# Designing a minibinder for a VanZ-like protein

The target is a VanZ-like domain-containing protein from the FCB group of bacteria.

Target sequence: MTRRLLKRAFPLLVAAGIFYLSHQPSLMVVPPLFPHQDKVLHMAEYFLLIVAMFVNRDLYRGRRLPSVLFTIGMLYALSDEIHQSFIPGRDCSPLDLAADAAGLAAGLAVCLSYSRKHGGPA

Starting binder: DDLDFDKKFLKIQKKVAKKLKKKLKKKGASPNAIKMIEWYEKFVDPNEDYLDDDDDDEYVDKLVDIILSV

Predicted complex (target, then binder):
């Protein structure tokens, strides 16, 4: 029971972490190490989010799992970017949302490949 | 069968984006935020014209309200 609750909490905790980072007044939480690091961070955050949601795929037992997960992730990304744009010193752009989408797509592709390779064990 | 399900998701996202754009302009959102929503609207376009279908499911309005709330 407790381990199942932790599994269910995983995507919520990832989403909370994304929200927290987006609402910081500065990007200094992660020191700049290379160009476009902020776009890579966007992709990594949303990669992790869809992986976390895929771990909970038993909740979505339908033939359209990829569509459901990508839609949920995109709507969350849109909400998060909008809220970020109202934080003083922060803004958003189509490139930010595109990076979010790329992370979601990459994570989904990896999860689907994993599922094919390990079709027996979930 | 399940193709209608995928089109439904795209329609929902497009409707959400249109309503968000209108409300965000009234809230004084930055030009970059409006450009982002316009990009999203085109990204989720189902390649069908449902632009004038305003007999919407109530959940579209709820989703927009959730997105605009903190």

Nothing here is measured in a lab: every structure and every verdict on a mutation comes from computational prediction.

## The first helix

The first variant puts glutamate in place of the binder's Lys27, which has no steady contact with the target. It is about as good a predicted binder as the starting design, which remains the reference, the best design so far. Glu27 finds no partner either, though the pose shifts and binder Asp6 trades its salt bridge with target Arg64 for hydrogen bonds.

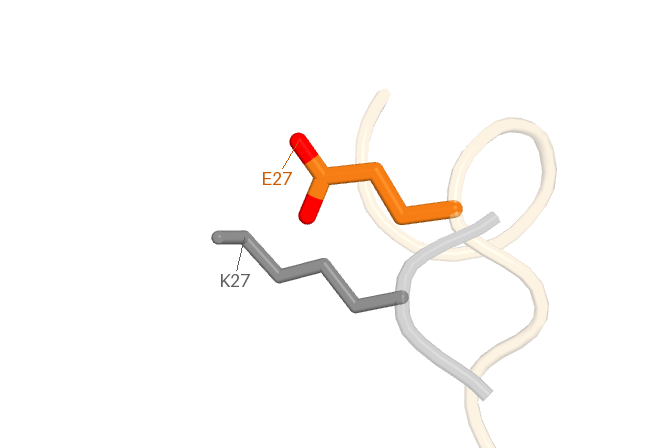
Glutamate in place of Lys27, with the old side chain gray and the new one orange; target residues, blue in close-ups, are too distant to appear. These views use one predicted model apiece and draw its polar contacts as dashes; the text goes by what most predictions agree on, which may be fewer bonds.

Next comes tyrosine in place of binder Asp6, which forms a salt bridge with target Arg64 and a hydrogen bond to Ser67. Predicted binding holds level. Tyr6 only grazes target Ser67, so this design apparently manages without those polar links.

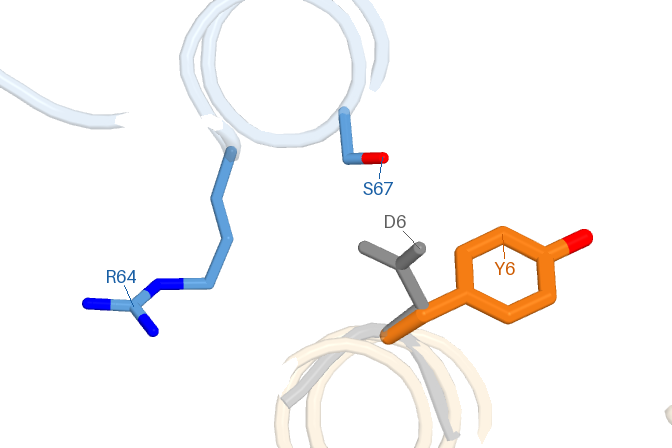
Tyrosine in place of Asp6, with target Arg64 and Ser67.

## The third helix and the helical faces

Leucine in place of binder Ser69 alters a residue that just brushes target His83. The variant is neither a better nor a poorer predicted binder. Leu69 makes the same glancing contact, so its extra hydrophobic surface probably goes unused.

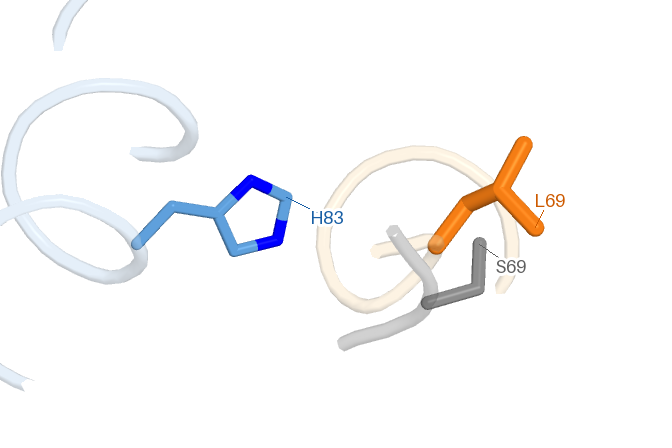
Leucine in place of Ser69, with target His83.

Binder Tyr59 has no lasting contact with the target. With leucine in its place, the design is a better predicted binder and becomes the reference. Leu59 has no steady partner either, so the contacts leave this gain unexplained.

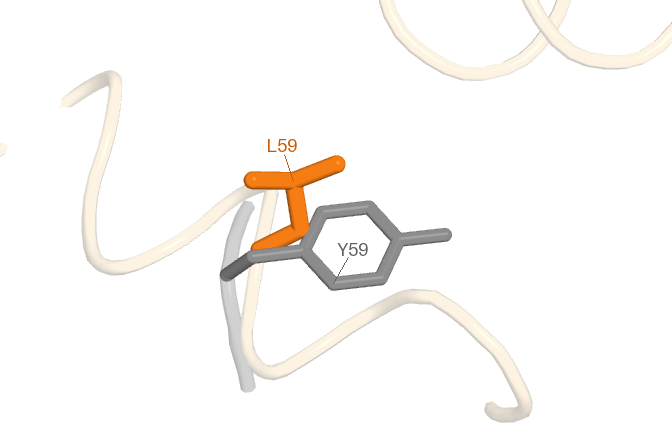
Leucine in place of Tyr59, with no target residue near enough to draw.

Three binder mutations arrive together: phenylalanine in place of Gln13, valine in place of Tyr40 and glutamine in place of Ile67. Gln13 hydrogen-bonds to target Thr71, Tyr40 lies against target Met74, Leu78 and Leu97, and Ile67 meets target Ser79 and His83. The result is a far poorer predicted binder, and the model cannot place it reliably. Shrinking Tyr40 could hollow out a hydrophobic contact, but any of the three may be responsible.

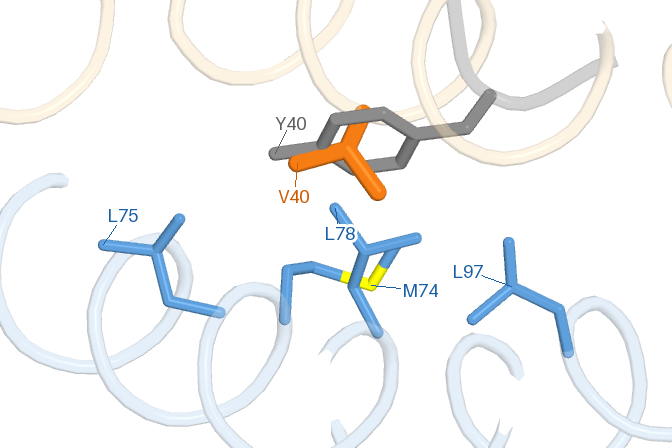
Valine in place of Tyr40, with target Met74, Leu75, Leu78 and Leu97.

Leucine in place of binder Phe9 trims a side chain resting on target Ser67, Val68 and Thr71. This is a far better predicted binder, and it takes over as the reference. Leu9 keeps Ser67 and Val68, while binder Asp2 gains a salt bridge with target Arg64, Phe5 reaches target Val68 and Met36 reaches target Ile82. The smaller side chain may let the first helix settle more comfortably.

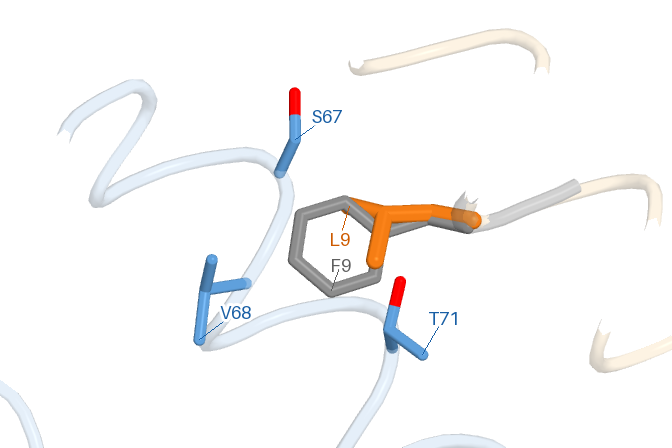
Leucine in place of Phe9, with target Ser67, Val68 and Thr71.

## Around the second and third helices

Glutamate in place of binder Lys35 reverses a charge that leans on target Pro94. The prediction is essentially unchanged. Glu35 leans on the same proline, suggesting that this contact uses the side chain's carbon stem rather than its charged tip.

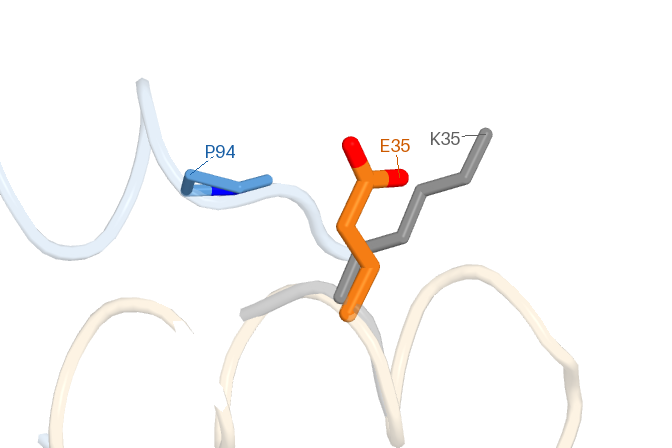
Glutamate in place of Lys35, with target Pro94.

Tyrosine in place of binder Asp56, which makes no steady target contact, gives a poorer predicted binder. The ring finds no partner in this pose, and two contacts vanish elsewhere: binder Lys35 with target Pro94, and the backbone hydrogen bond between binder Ile67 and target His83. Any cost seems to be indirect.

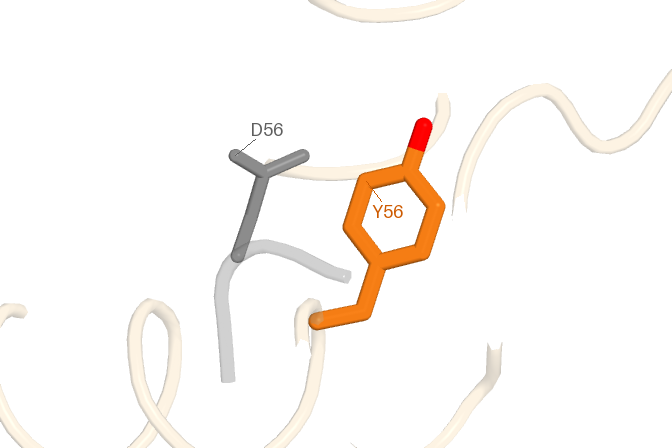
Tyrosine in place of Asp56, with no target residue within drawing range.

Binder Ile37 sits against target Ile82. Valine in its place makes a comparable predicted binder. Val37 only skims target Leu78 and Ile82, but binder Leu20 now reaches Ile82, which may help compensate.

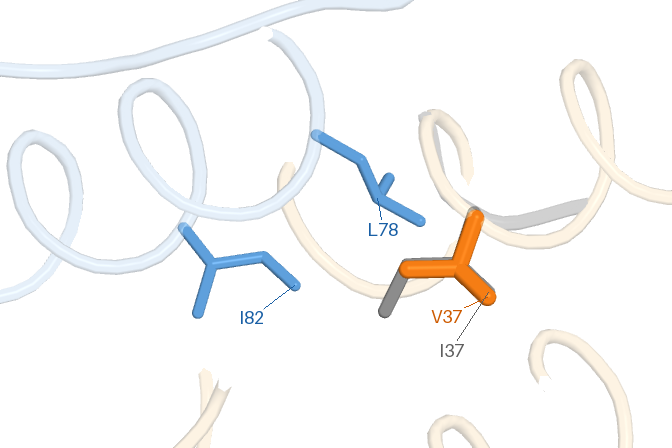
Valine in place of Ile37, with target Leu78 and Ile82.

## Along the first helix and its loop

Methionine in place of binder Lys27 changes a residue that now lightly touches target Phe86. Predicted binding stays where it was. Met27 touches Phe86 just as lightly, and with lysine, glutamate and methionine all tolerated, this position looks peripheral.

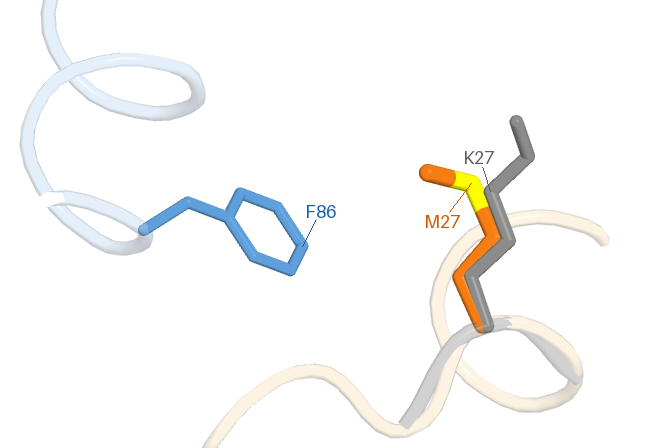
Methionine in place of Lys27, with target Phe86.

Binder Phe5 rests on target Arg64 and Val68. Putting isoleucine in its place yields an equally good predicted binder. Ile5 lies along target Arg63 and Arg64, whose long carbon stems can plausibly accommodate an aliphatic side chain as well as a ring.

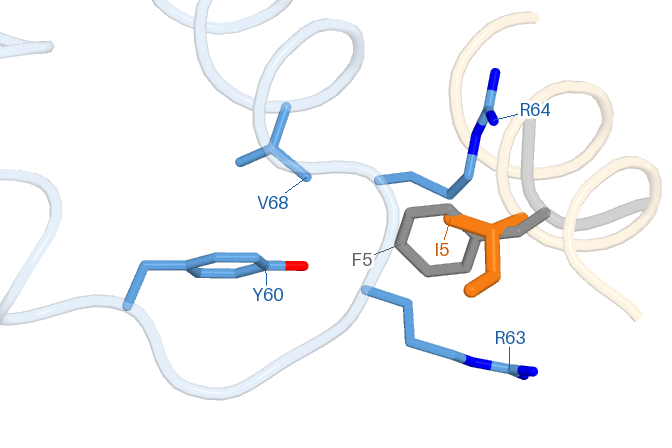
Isoleucine in place of Phe5, with target Tyr60, Arg63, Arg64 and Val68.

Tyrosine in place of binder Asp6 returns, now on the reference carrying Leu9 and Leu59, where the aspartate still bonds to target Arg64 and Ser67. This time the variant is a poorer predicted binder. Tyr6 presses against Ser67 but replaces neither bond, and binder Asp2 stops packing against Arg64. The improved interface may depend on these links more than the starting one does.

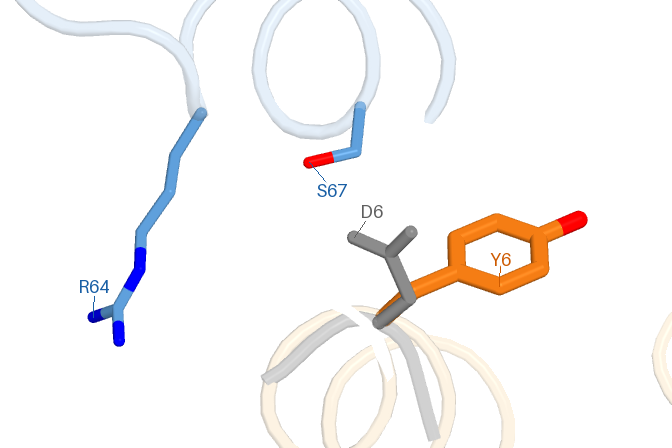
Tyrosine in place of Asp6, beside target Arg64 and Ser67.

In the loop after the first helix, binder Ala29 makes faint contact with target Phe86. Tryptophan in its place produces a poorer predicted binder. Trp29 makes no steady contact, and binder Asp2 loses its salt bridge with target Arg64. The loop may have no useful place for so large a ring.

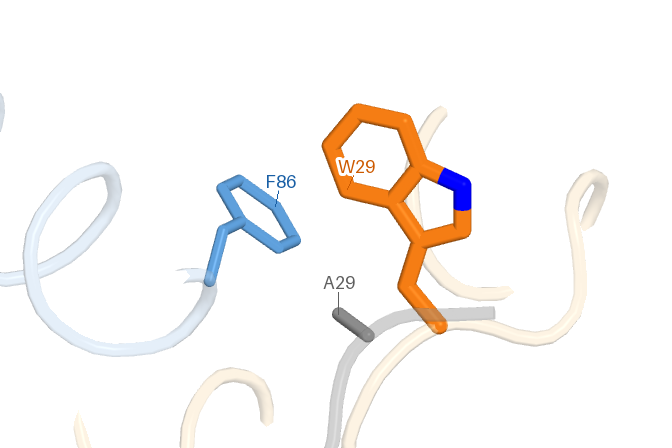
Tryptophan in place of Ala29, with target Phe86.

## Across the three helices

One variant combines serine in place of binder Asp1, valine in place of Ala33 and tyrosine in place of Asp56. Asp1 grazes target Arg63, Ala33 grazes target Ser85 and Cys92, and Asp56 has no steady partner. The combination is a better predicted binder and is carried forward as the reference.

Ser1 makes a backbone hydrogen bond with target Arg63, and Val33 meets target Cys92. Tyr56 now lies in a largely hydrophobic patch of target Pro66, Phe70, Ala105, Leu108, Ala109 and Leu112. Binder Leu51 and Leu59 also reach target Phe70, and binder Asp54 pairs with target Arg64, while Ile67 leaves target Ser79 and His83. The third helix seems to have found a new seat. Since Tyr56 alone lowers predicted binding, no single mutation can take the credit.

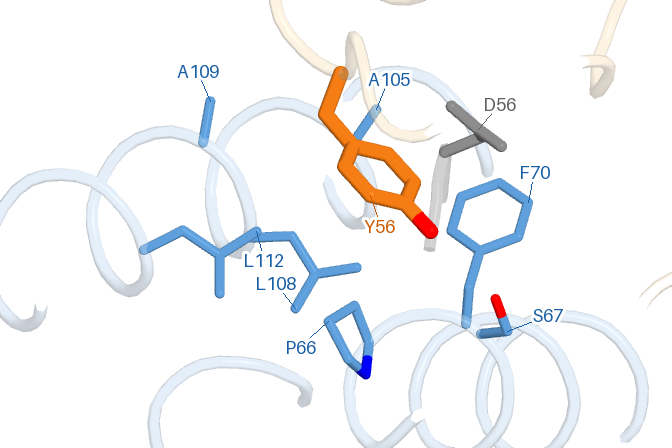
Tyrosine in place of Asp56, with the old binder overlaid on the new pose, among target Pro66, Phe70, Ala105, Leu108, Ala109 and Leu112.

The next variant has glutamate in place of binder Leu20, asparagine in place of Leu51 and arginine in place of Leu68. These leucines touch target Leu78, Phe70 and His36, respectively. It is a far poorer predicted binder. The pose shifts, Glu20 ends up against target Ile82, and Asn51 and Arg68 have no steady contacts. Polar groups probably suit these packing sites badly, though their separate effects are unknown.

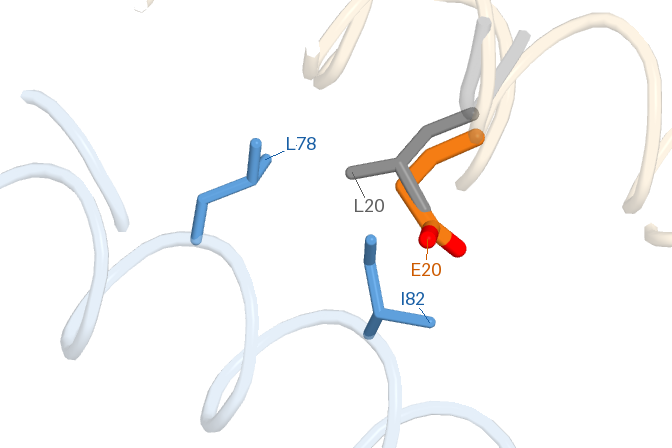
Glutamate in place of Leu20, with target Leu78 and Ile82.

## The binder's N-terminal end

Binder Phe5 now spans target Arg63, Arg64 and Val68. With valine in its place, the design is a poorer predicted binder. Val5 retains only Arg64, and binder Asp2 loses its salt bridge to that residue. Valine is probably too short to cover the site.

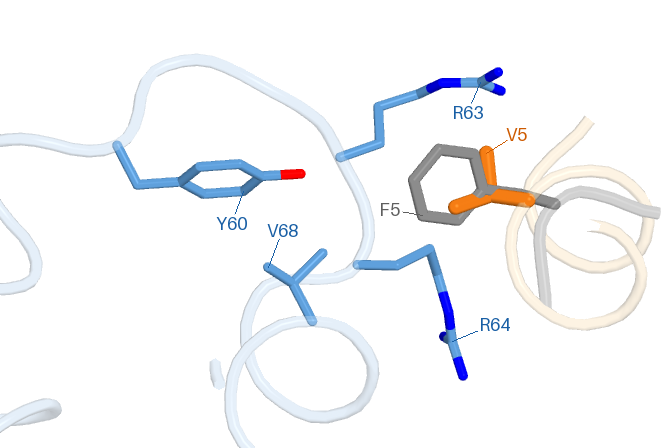
Valine in place of Phe5, with target Tyr60, Arg63, Arg64 and Val68.

Proline in place of binder Asp6 removes the carboxylate bonded to target Arg64 and Ser67. A far poorer predicted binder results. Pro6 hardly reaches Ser67, and binder Ser1, Asp2 and Phe5 all lose contacts with target Arg63. Proline lacks the backbone NH that a helix needs, so it likely distorts this end as well as giving up both bonds.

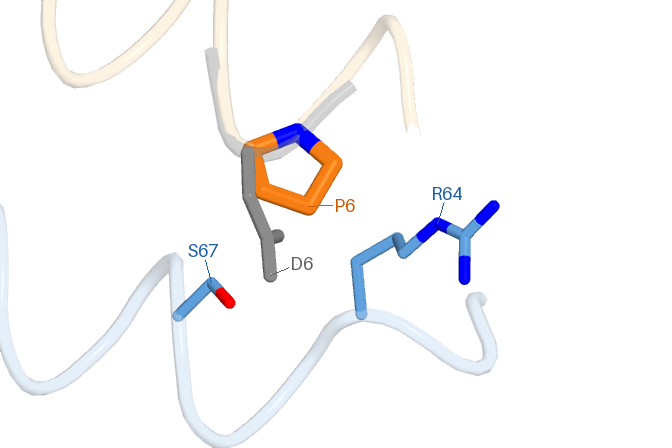
Proline in place of Asp6, with target Arg64 and Ser67.

Isoleucine in place of binder Phe5 is tried again, now that the ring covers target Arg63, Arg64 and Val68. The variant is on a par with the reference as a predicted binder. Ile5 keeps both arginines. Binder Asp2 loses its salt bridge to Arg64 here too, so valine's shortfall more likely reflects reach than the loss of that bridge.

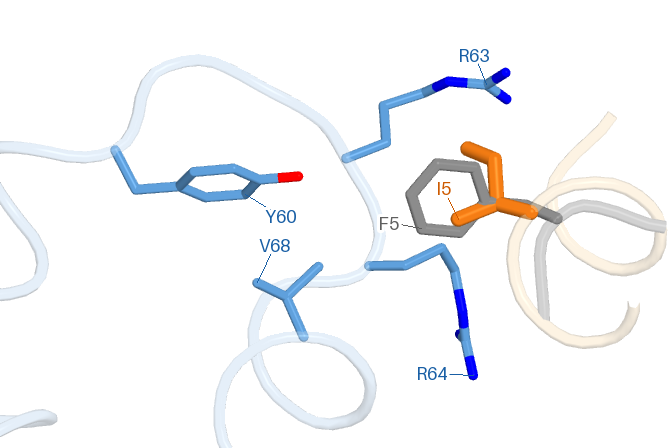
Isoleucine in place of Phe5, beside target Tyr60, Arg63, Arg64 and Val68.

## The whole interface

The best design carries Ser1, Leu9, Val33, Tyr56 and Leu59. It is a far better predicted binder than the start, with a confidently modelled interface.

Final binder: SDLDFDKKLLKIQKKVAKKLKKKLKKKGASPNVIKMIEWYEKFVDPNEDYLDDDDYDELVDKLVDIILSV

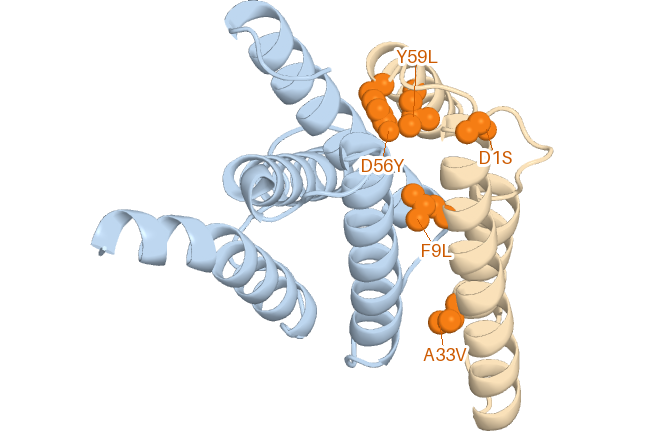
The final complex, with the target pale blue, the binder pale orange and the side chains that differ from the start as orange spheres.

The predictions favor a broad hydrophobic face with polar links at its edge. Near target Arg63, Arg64 and Ser67, the modelled interface uses aspartates at binder positions 2, 6 and 54, with Asp6 the one directly tested. Binder position 5 suits phenylalanine or isoleucine, and position 9 prefers leucine to phenylalanine.

In the middle, binder Gln13 hydrogen-bonds to target Thr71, while Leu20, Leu24, Met36, Trp39, Tyr40 and Phe43 cover the target surface around Met74, Leu78, Ile82, Pro94 and Leu97. Binder Leu51, Tyr56 and Leu59 gather around target Phe70, and Val60, Leu63 and Ile67 lie on the alanine-rich target helix. These roles rest mostly on modelled contacts, and Tyr56 is favored only together with Ser1 and Val33.

Binder positions 27, 35, 37 and 69 tolerate the changes tried. The predictions argue against valine at 5, proline or tyrosine at 6 in the improved designs, tryptophan at 29, and making several hydrophobic contact residues smaller or polar at once.